Variants of a minibinder against an Actinomycetes nuclear transport factor 2 family protein

Target sequence: MSDTIDDIVHTYFAAWNDLDRGHRNATIEAIFTENATVIDPDWTAEGRNDIAAAIGHAREEKLGNLMLTVTKVISTHHDLALFSWHLVQPDASTAAPLATGYGVMSMEEGRINRAYNFFG

Starting design, a 67-residue minibinder: MKLIAKKYDEEKDATYYLYENENGYRHVNVVKDGDARGFFYVRKMTLEEFYNFKFVEKDDYKYYFIN

Predicted complex (target, then binder):
């Protein structure tokens, strides 16, 4: 299991949790390929600008103070990662998550080329 | 997800939580008045580093990947 792939998965979620728009957009520029695609249950986005707009909209207008945590990078092989996540209150150290899910991403030259988000 | 440590910063009136996931990857939440003030993946932060950690909004991302 590559530490680089694990770091990319965690950085992806750091972008979702980033309350600073400028820093968040810089992170997204750094971790996605130019023509990357994100497919979320509620939207799709193609290209870094549309991805930044979609994630930013979710962070700023839907998530409030809720945070996404990577609970496990379940498996990696080749340039693919399967991972699980929880949506939580930031101070709810032992509370059940508000939502749970999984994701898959593929990398190209150390950057995310495709990301697929699943509730479940 | 396990709570590893928790501290209160009197100067900032904020509470810091150190969590660890199933892969041993760690993150810090910074909370004030029930509101998130910061969230940082800190991969291998020790307890000593956690207790010395101070959140500074502009510069705190330098700890994200333990770069």
């Amino acid at each position: 299991m590559s530490d680089t792939i694990d770091d990319i998965v965690h950085t992806y979620f750091a972008a979702w949790n980033d309350l600073d728009r400028g820093h968040r957009n810089a992170t997204i520029e750094a971790i996605f390929t130019e023509n990357a695609t994100v497919i979320d249950p509620d939207w799709t986005a193609e290209g870094r600008n549309d991805i930044a707009a979609a994630i930013g909209h979710a962070r700023e207008e839907k998530l409030g103070n809720l945070m996404l945590t990577v609970t496990k990078v379940i498996s990696t092989h080749h340039d693919l990662a399967l991972f699980s996540w929880h949506l939580v209150q930031p101070d709810a150290s032992t509370a059940a998550p508000l939502a749970t899910g999984y994701g898959v991403m593929s990398m190209e030259e150390g950057r995310i080329n495709r990301a697929y988000n699943f509730f479940g | 997800m396990k709570l590893i440590a928790k501290k209160y910063d009197e100067e900032k009136d904020a509470t810091y939580y150190l969590y660890e996931n199933e892969n041993g990857y760690r993150h810090v939440n910074v909370v004030k008045d029930g509101d998130a003030r910061g969230f940082f993946y800190v991969r291998k932060m020790t307890l000593e580093e956690f207790y010395n950690f101070k959140f500074v909004e502009k510069d705190d991302y330098k700890y994200y990947f333990i770069n």

The site on the target, a nuclear transport factor 2 family protein, comprised a helix carrying Asp7 and His10, a strand running from Met67 to Val73, and loops around Asn65 and Pro90. The starting design met this surface with its β-strands and adjoining loops. Nothing was measured; all structures and effects on binding were computed. Each trial was made from the best design so far, initially the starting design, and replacements were carried forward only where stated.

Trial 1. H27Q and V31W replaced a histidine that lay against target Thr69 and a valine that touched target Pro90 and Asp91. Relative to the starting design, the variant was predicted to bind more weakly. It could not be placed reliably on the target. Tryptophan may have crowded the loop, although neither replacement was tested alone.

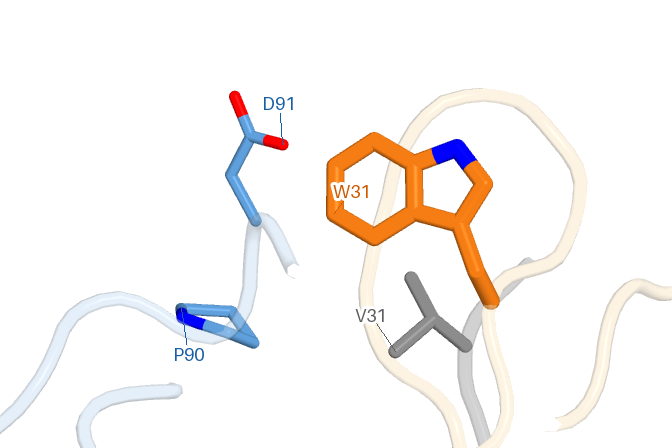
V31W near target Pro90 and Asp91, with the old side chain gray, the new one orange and target residues blue. Dashes in these pictures mark polar contacts in a single prediction; the text goes by what most predictions agree on, which may be fewer bonds.

Trial 2. N23W and Y25E replaced an asparagine hydrogen-bonded to the target Val73 backbone and a tyrosine that bonded to target Asp7 and rested on His10. Under these replacements, predicted affinity fell sharply. No dependable complex emerged. Glutamate may have been repelled by target Asp7, and tryptophan probably could not reproduce the small amide's bond.

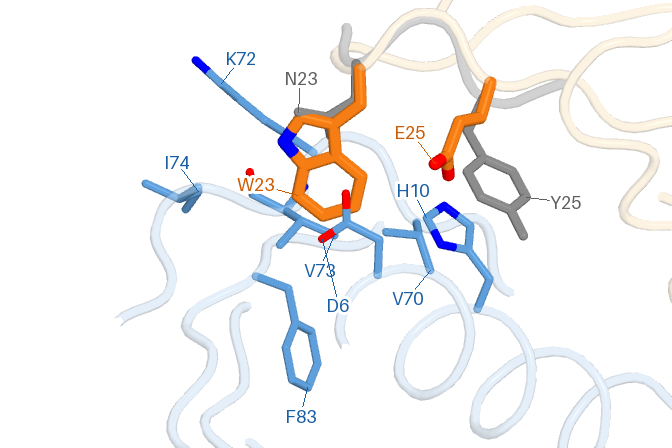
N23W and Y25E laid onto the earlier pose, near target Asp6, His10, Lys72 and Val73.

Trial 3. Y25L and R43H altered binder residues that held target Asp7 by a hydrogen bond and a salt bridge, respectively. Our calculations indicated that the pair strongly disfavored complex formation. The new contacts were uncertain, but losing both hydroxyl and positive charge may have left the aspartate poorly paired.

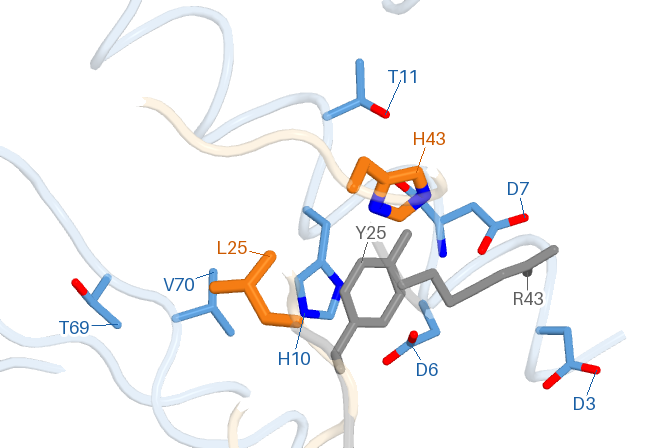
Y25L and R43H near target Asp6, Asp7 and His10.

Trial 4. M1R and L3V changed the binder's N-terminus, where methionine touched target Thr69 and Thr71 and leucine touched target Ser93. Compared with the best design so far, the variant was expected to bind much more weakly. Its placement was unresolved. A charged arginine may have suited the threonine surface less well than methionine.

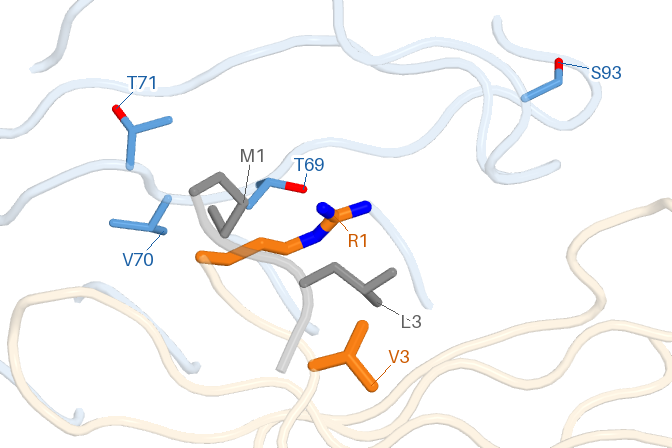
M1R and L3V near target Thr69, Thr71 and Ser93.

Trial 5. E22K and F39H replaced a glutamate salt-bridged to target Lys72 and a phenylalanine lying against target Asn17, Met67 and Thr69. With these changes, computed affinity dropped steeply. The model settled on no binding mode. Repulsion between lysines and a smaller, more polar ring beside target Met67 were both plausible causes.

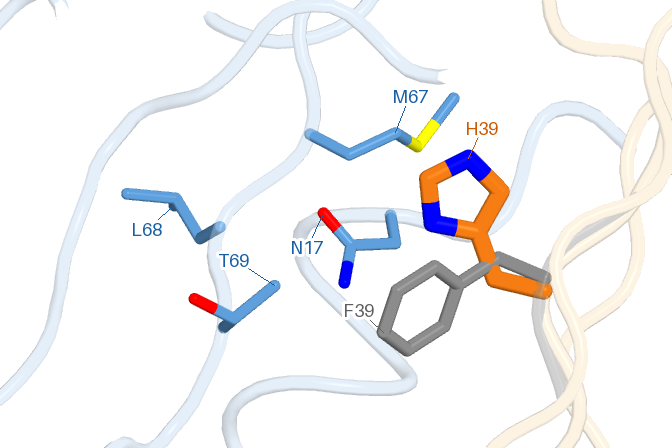
F39H laid onto the earlier pose, near target Asn17, Met67 and Thr69.

Trial 6. Y19S and N23Y replaced a tyrosine touching target Ser93 and the asparagine beside target Lys72 and Val73. The calculations indicated that complex formation was strongly disfavored. No contacts could be assigned. As in trial 2, a bulky ring may have fitted poorly where the amide had met the target backbone.

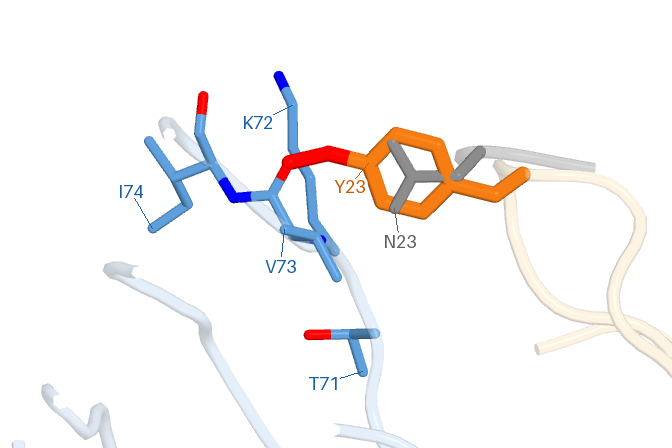
N23Y near target Lys72 and Val73.

Trial 7. N23F and Y25T replaced the binder's hydrogen-bond partners for the target Val73 backbone and Asp7. Against the best design so far, the variant was predicted to bind far more weakly. Its geometry was uncertain, but the phenylalanine side chain had no polar group, and threonine was probably too short to reach the target helix.

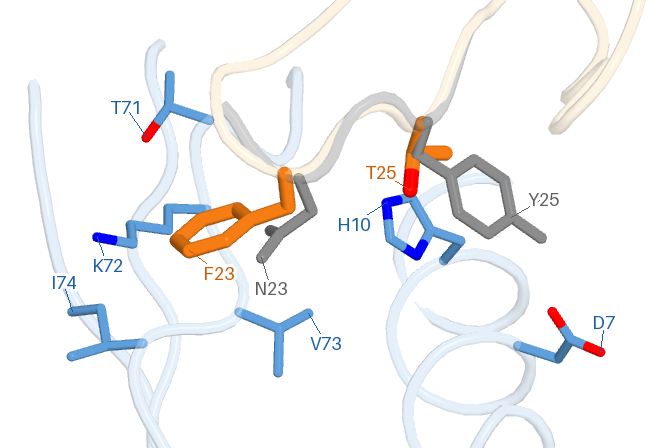
N23F and Y25T laid onto the earlier pose, near target Asp7, His10 and Val73.

Trial 8. Y17D replaced a tyrosine resting on target Asp91, and N23F again replaced the asparagine bonded to target Val73. Under this pair, modelled affinity decreased greatly. No reliable arrangement was found. Placing a carboxylate near target Asp91 may have added repulsion to the loss of the amide.

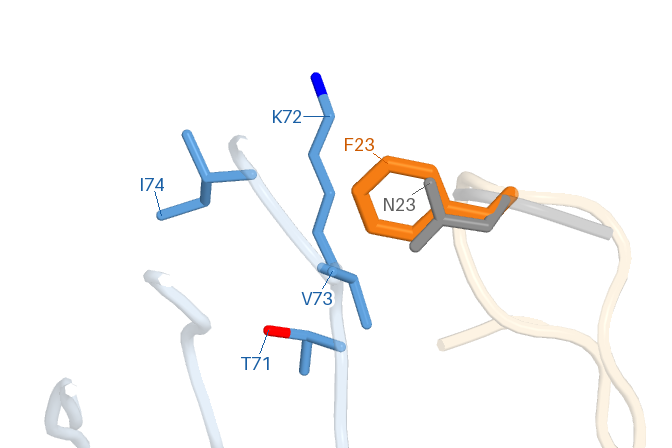
N23F laid onto the earlier pose, near target Lys72 and Val73.

Trial 9. N21L and N23L replaced asparagines that hydrogen-bonded to the target, the first to His10 and the Val70 backbone, the second to the Val73 backbone. By our calculations, these replacements strongly disfavored association. The interface was undefined. Leucine is close to asparagine in size, which suggested that polarity mattered at one or both positions.

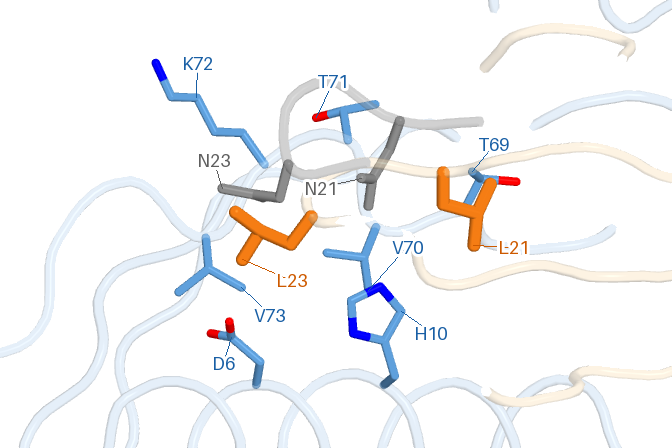
N21L and N23L near target His10, Val70 and Val73.

Trial 10. Y19N and D35K replaced the tyrosine against target Ser93 and an aspartate that grazed target Asn65. The variant was predicted to bind much more tightly than the best design so far, and both replacements were carried forward. Binder Asn19 only brushed target Ser93 and Thr94, and binder Lys35 remained at the fringe of target Asn65. Binder Met1 exchanged target Thr69 for Ser93, and binder Asn29 settled against target Pro90. The salt bridge from binder Glu22 to target Lys72 was lost, as was contact between binder Tyr64 and target His23. These contacts did not readily explain so large a gain.

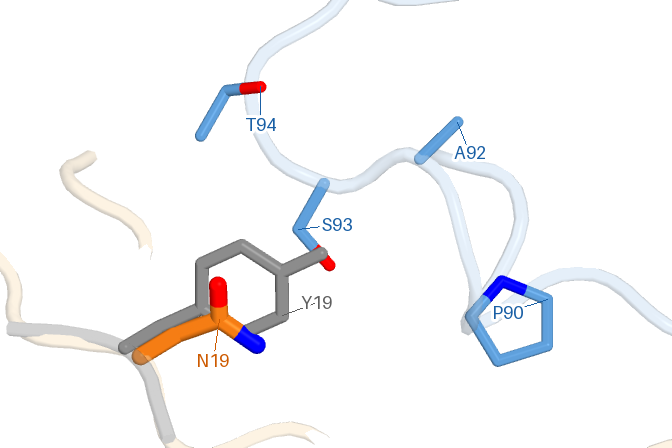
Y19N near target Ser93 and Thr94.

Trial 11. E22W and N29L replaced a glutamate that touched target Lys72 and paired backbones with Thr71, and an asparagine bonded to the target Pro90 backbone. Under these replacements, predicted affinity fell steeply. The binder could not be positioned with confidence. Leucine lacked the bonding amide, and tryptophan may have distorted the binder loop.

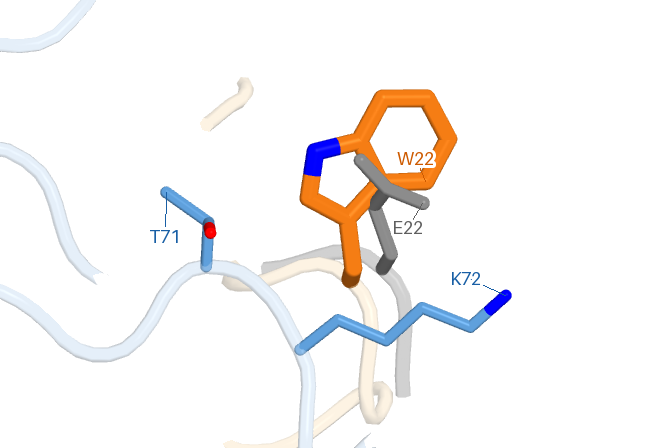
E22W laid onto the earlier pose, near target Thr71 and Lys72.

Trial 12. Y25K and Y41F replaced tyrosines that lay against target His10 and bonded to target Asp7 and the Val70 backbone, respectively. Our calculations indicated that the pair strongly disfavored complex formation. No trustworthy structure resulted. Any attraction of lysine to the acidic helix apparently did not offset losing one tyrosine's ring and the hydroxyls of both.

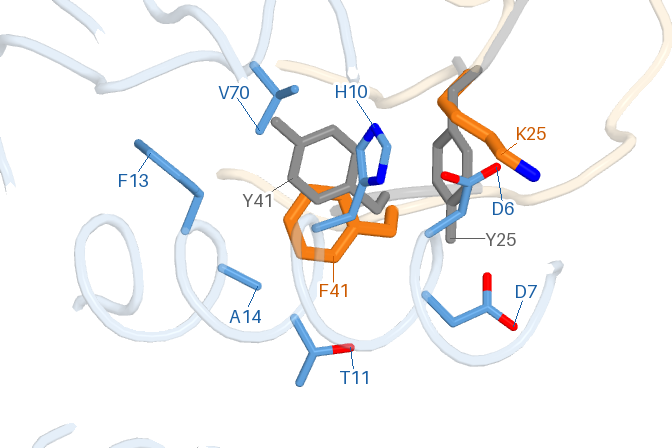
Y41F and Y25K laid onto the earlier pose, near target Asp7, His10 and Val70.

Trial 13. N21T and Y41F altered binder residues that both contacted target His10 and hydrogen-bonded to the target Val70 backbone. Relative to the best design so far, computed binding was far weaker. Contacts remained unresolved, but shortening one polar side chain and removing the other's hydroxyl may have left that backbone unpaired.

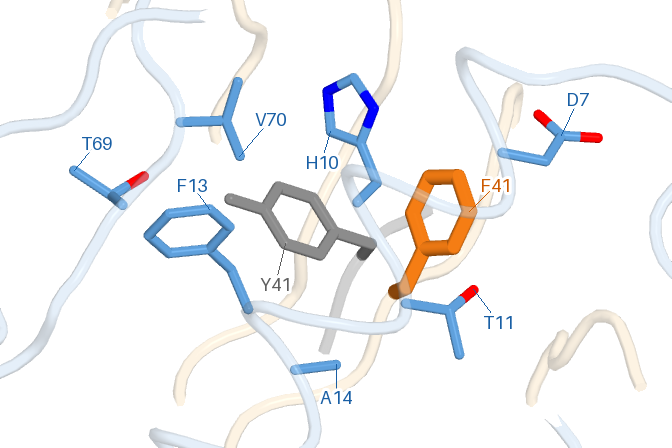
Y41F near target His10, Ala14 and Val70.

Trial 14. A36R and D59A replaced an alanine whose backbone bonded to target Asn65 and an aspartate with no persistent target contact. With this pair, expected affinity dropped sharply. Binder Arg36 kept that bond, added one to the target Asn17 backbone and touched target Met67 and Pro90, but lay close to target Arg59. The binder shifted, its Met1 losing target Thr71 and Ser93 and its His27 losing target Thr69. Charge repulsion and displacement probably outweighed the added contacts.

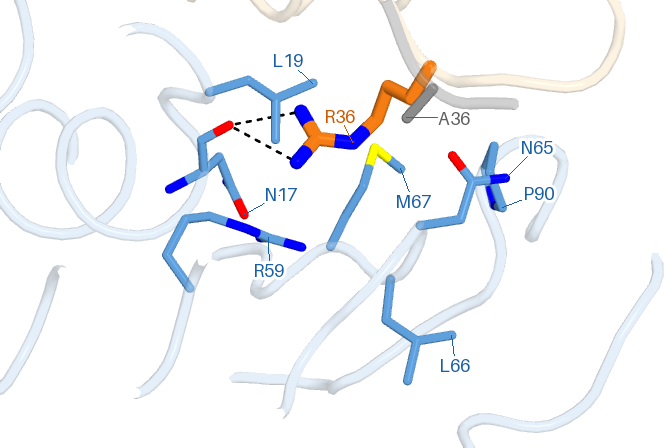
A36R near target Asn17, Arg59, Asn65, Met67 and Pro90.

Trial 15. Y25D and H27L replaced the tyrosine contacting target Asp7 and His10 and the histidine on target Thr69. In the calculations, complex formation became much less favorable. No clear binding mode was obtained. As in trial 2, a carboxylate was probably a poor substitute for tyrosine opposite the acidic helix.

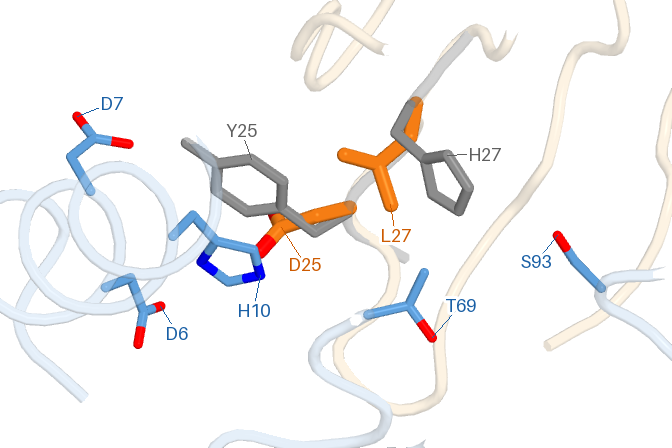
Y25D and H27L laid onto the earlier pose, near target Asp7, His10 and Thr69.

Trial 16. N19S and Y25W replaced the asparagine skimming target Ser93 and Thr94 and the tyrosine bonded to target Asp7. The variant was predicted to bind more weakly than the best design so far. Binder Ser19 hydrogen-bonded to target Ser93, while binder Trp25 covered target Asp6, Asp7 and His10 without a hydrogen bond. Binder Ala36 gained packing against target Asn65, but binder Asn29 lost its bond to target Pro90. An aromatic ring may have preserved part of the tyrosine's role.

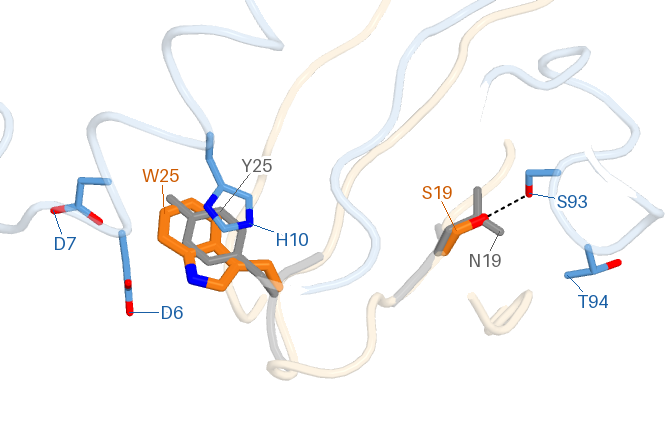
Y25W and N19S near target Asp6, Asp7, His10 and Ser93.

Trial 17. F39Y and R43N replaced the phenylalanine on target Asn17, Met67 and Thr69 and the arginine salt-bridged to target Asp7. Under these replacements, predicted affinity rose, and both were carried forward. Binder Tyr39 lay against target Ala14, Asn17 and Met67, and binder Asn43 hydrogen-bonded to target Asp7. Binder Tyr41 moved its bond from target Val70 to Asp7, and binder Tyr25 from target Asp7 to Asp6. Binder Glu22 regained its salt bridge with target Lys72. The reorganized network may have accounted for the gain, although neither replacement was isolated.

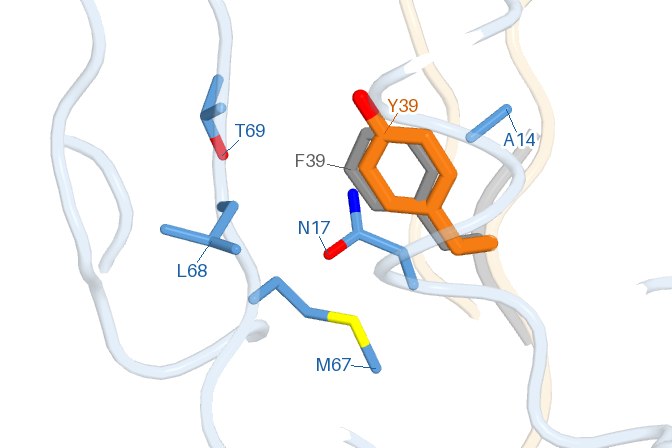
F39Y near target Ala14, Asn17 and Met67.

Trial 18. N29L and A36I replaced binder residues that both touched target Pro90, the asparagine also bonding to its backbone. Our calculations indicated that the pair strongly disfavored complex formation. The bound structure was indeterminate. As in trial 11, the amide was lost, and isoleucine may have been too bulky for the alanine's space.

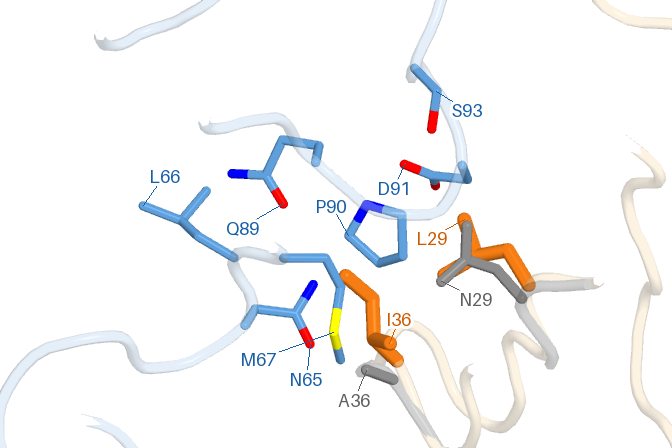
A36I and N29L laid onto the earlier pose, near target Asn65, Met67 and Pro90.

The best design overall came from trial 17 and carried Y19N, D35K, F39Y and R43N. Its interface was modelled with confidence, and it was predicted to bind far more tightly than the starting design.

Final sequence: MKLIAKKYDEEKDATYYLNENENGYRHVNVVKDGKARGYFYVNKMTLEEFYNFKFVEKDDYKYYFIN

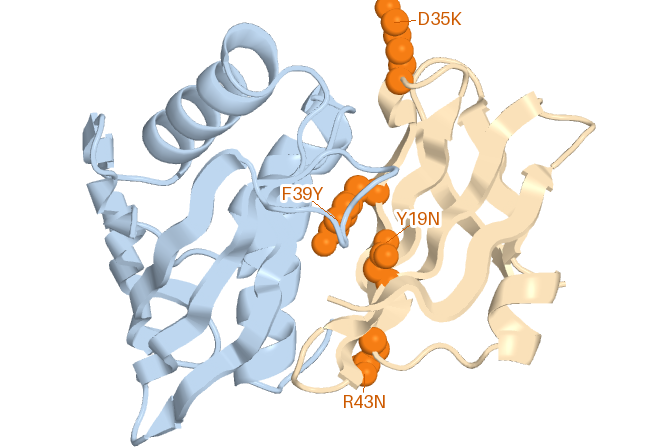
The final complex, with the target pale blue, the binder pale orange and side chains differing from the start as orange spheres.

Because replacements came in pairs, preferences at single positions remained inferences. The predictions favored small amides facing the target backbone, with binder Asn21, Asn23 and Asn29 bonding to target Val70, Val73 and Pro90, respectively. At the target helix they favored binder Tyr25 and Tyr41, whose rings rested on target His10 and whose hydroxyls, with binder Asn43, engaged target Asp6 and Asp7. They also favored binder Tyr39 beside target Met67, binder Met1 and His27 over target Thr69, binder Glu22 beside target Lys72, and the compact binder Val31 and Ala36 against target Pro90. Binder Asn19 and Lys35 were favored together despite little contact. The predictions disfavored variants that exchanged the backbone-binding amides for hydrophobic groups, replaced binder Tyr25, added bulk near target Pro90, or placed like charges opposite target Asp7, Arg59, Lys72 or Asp91.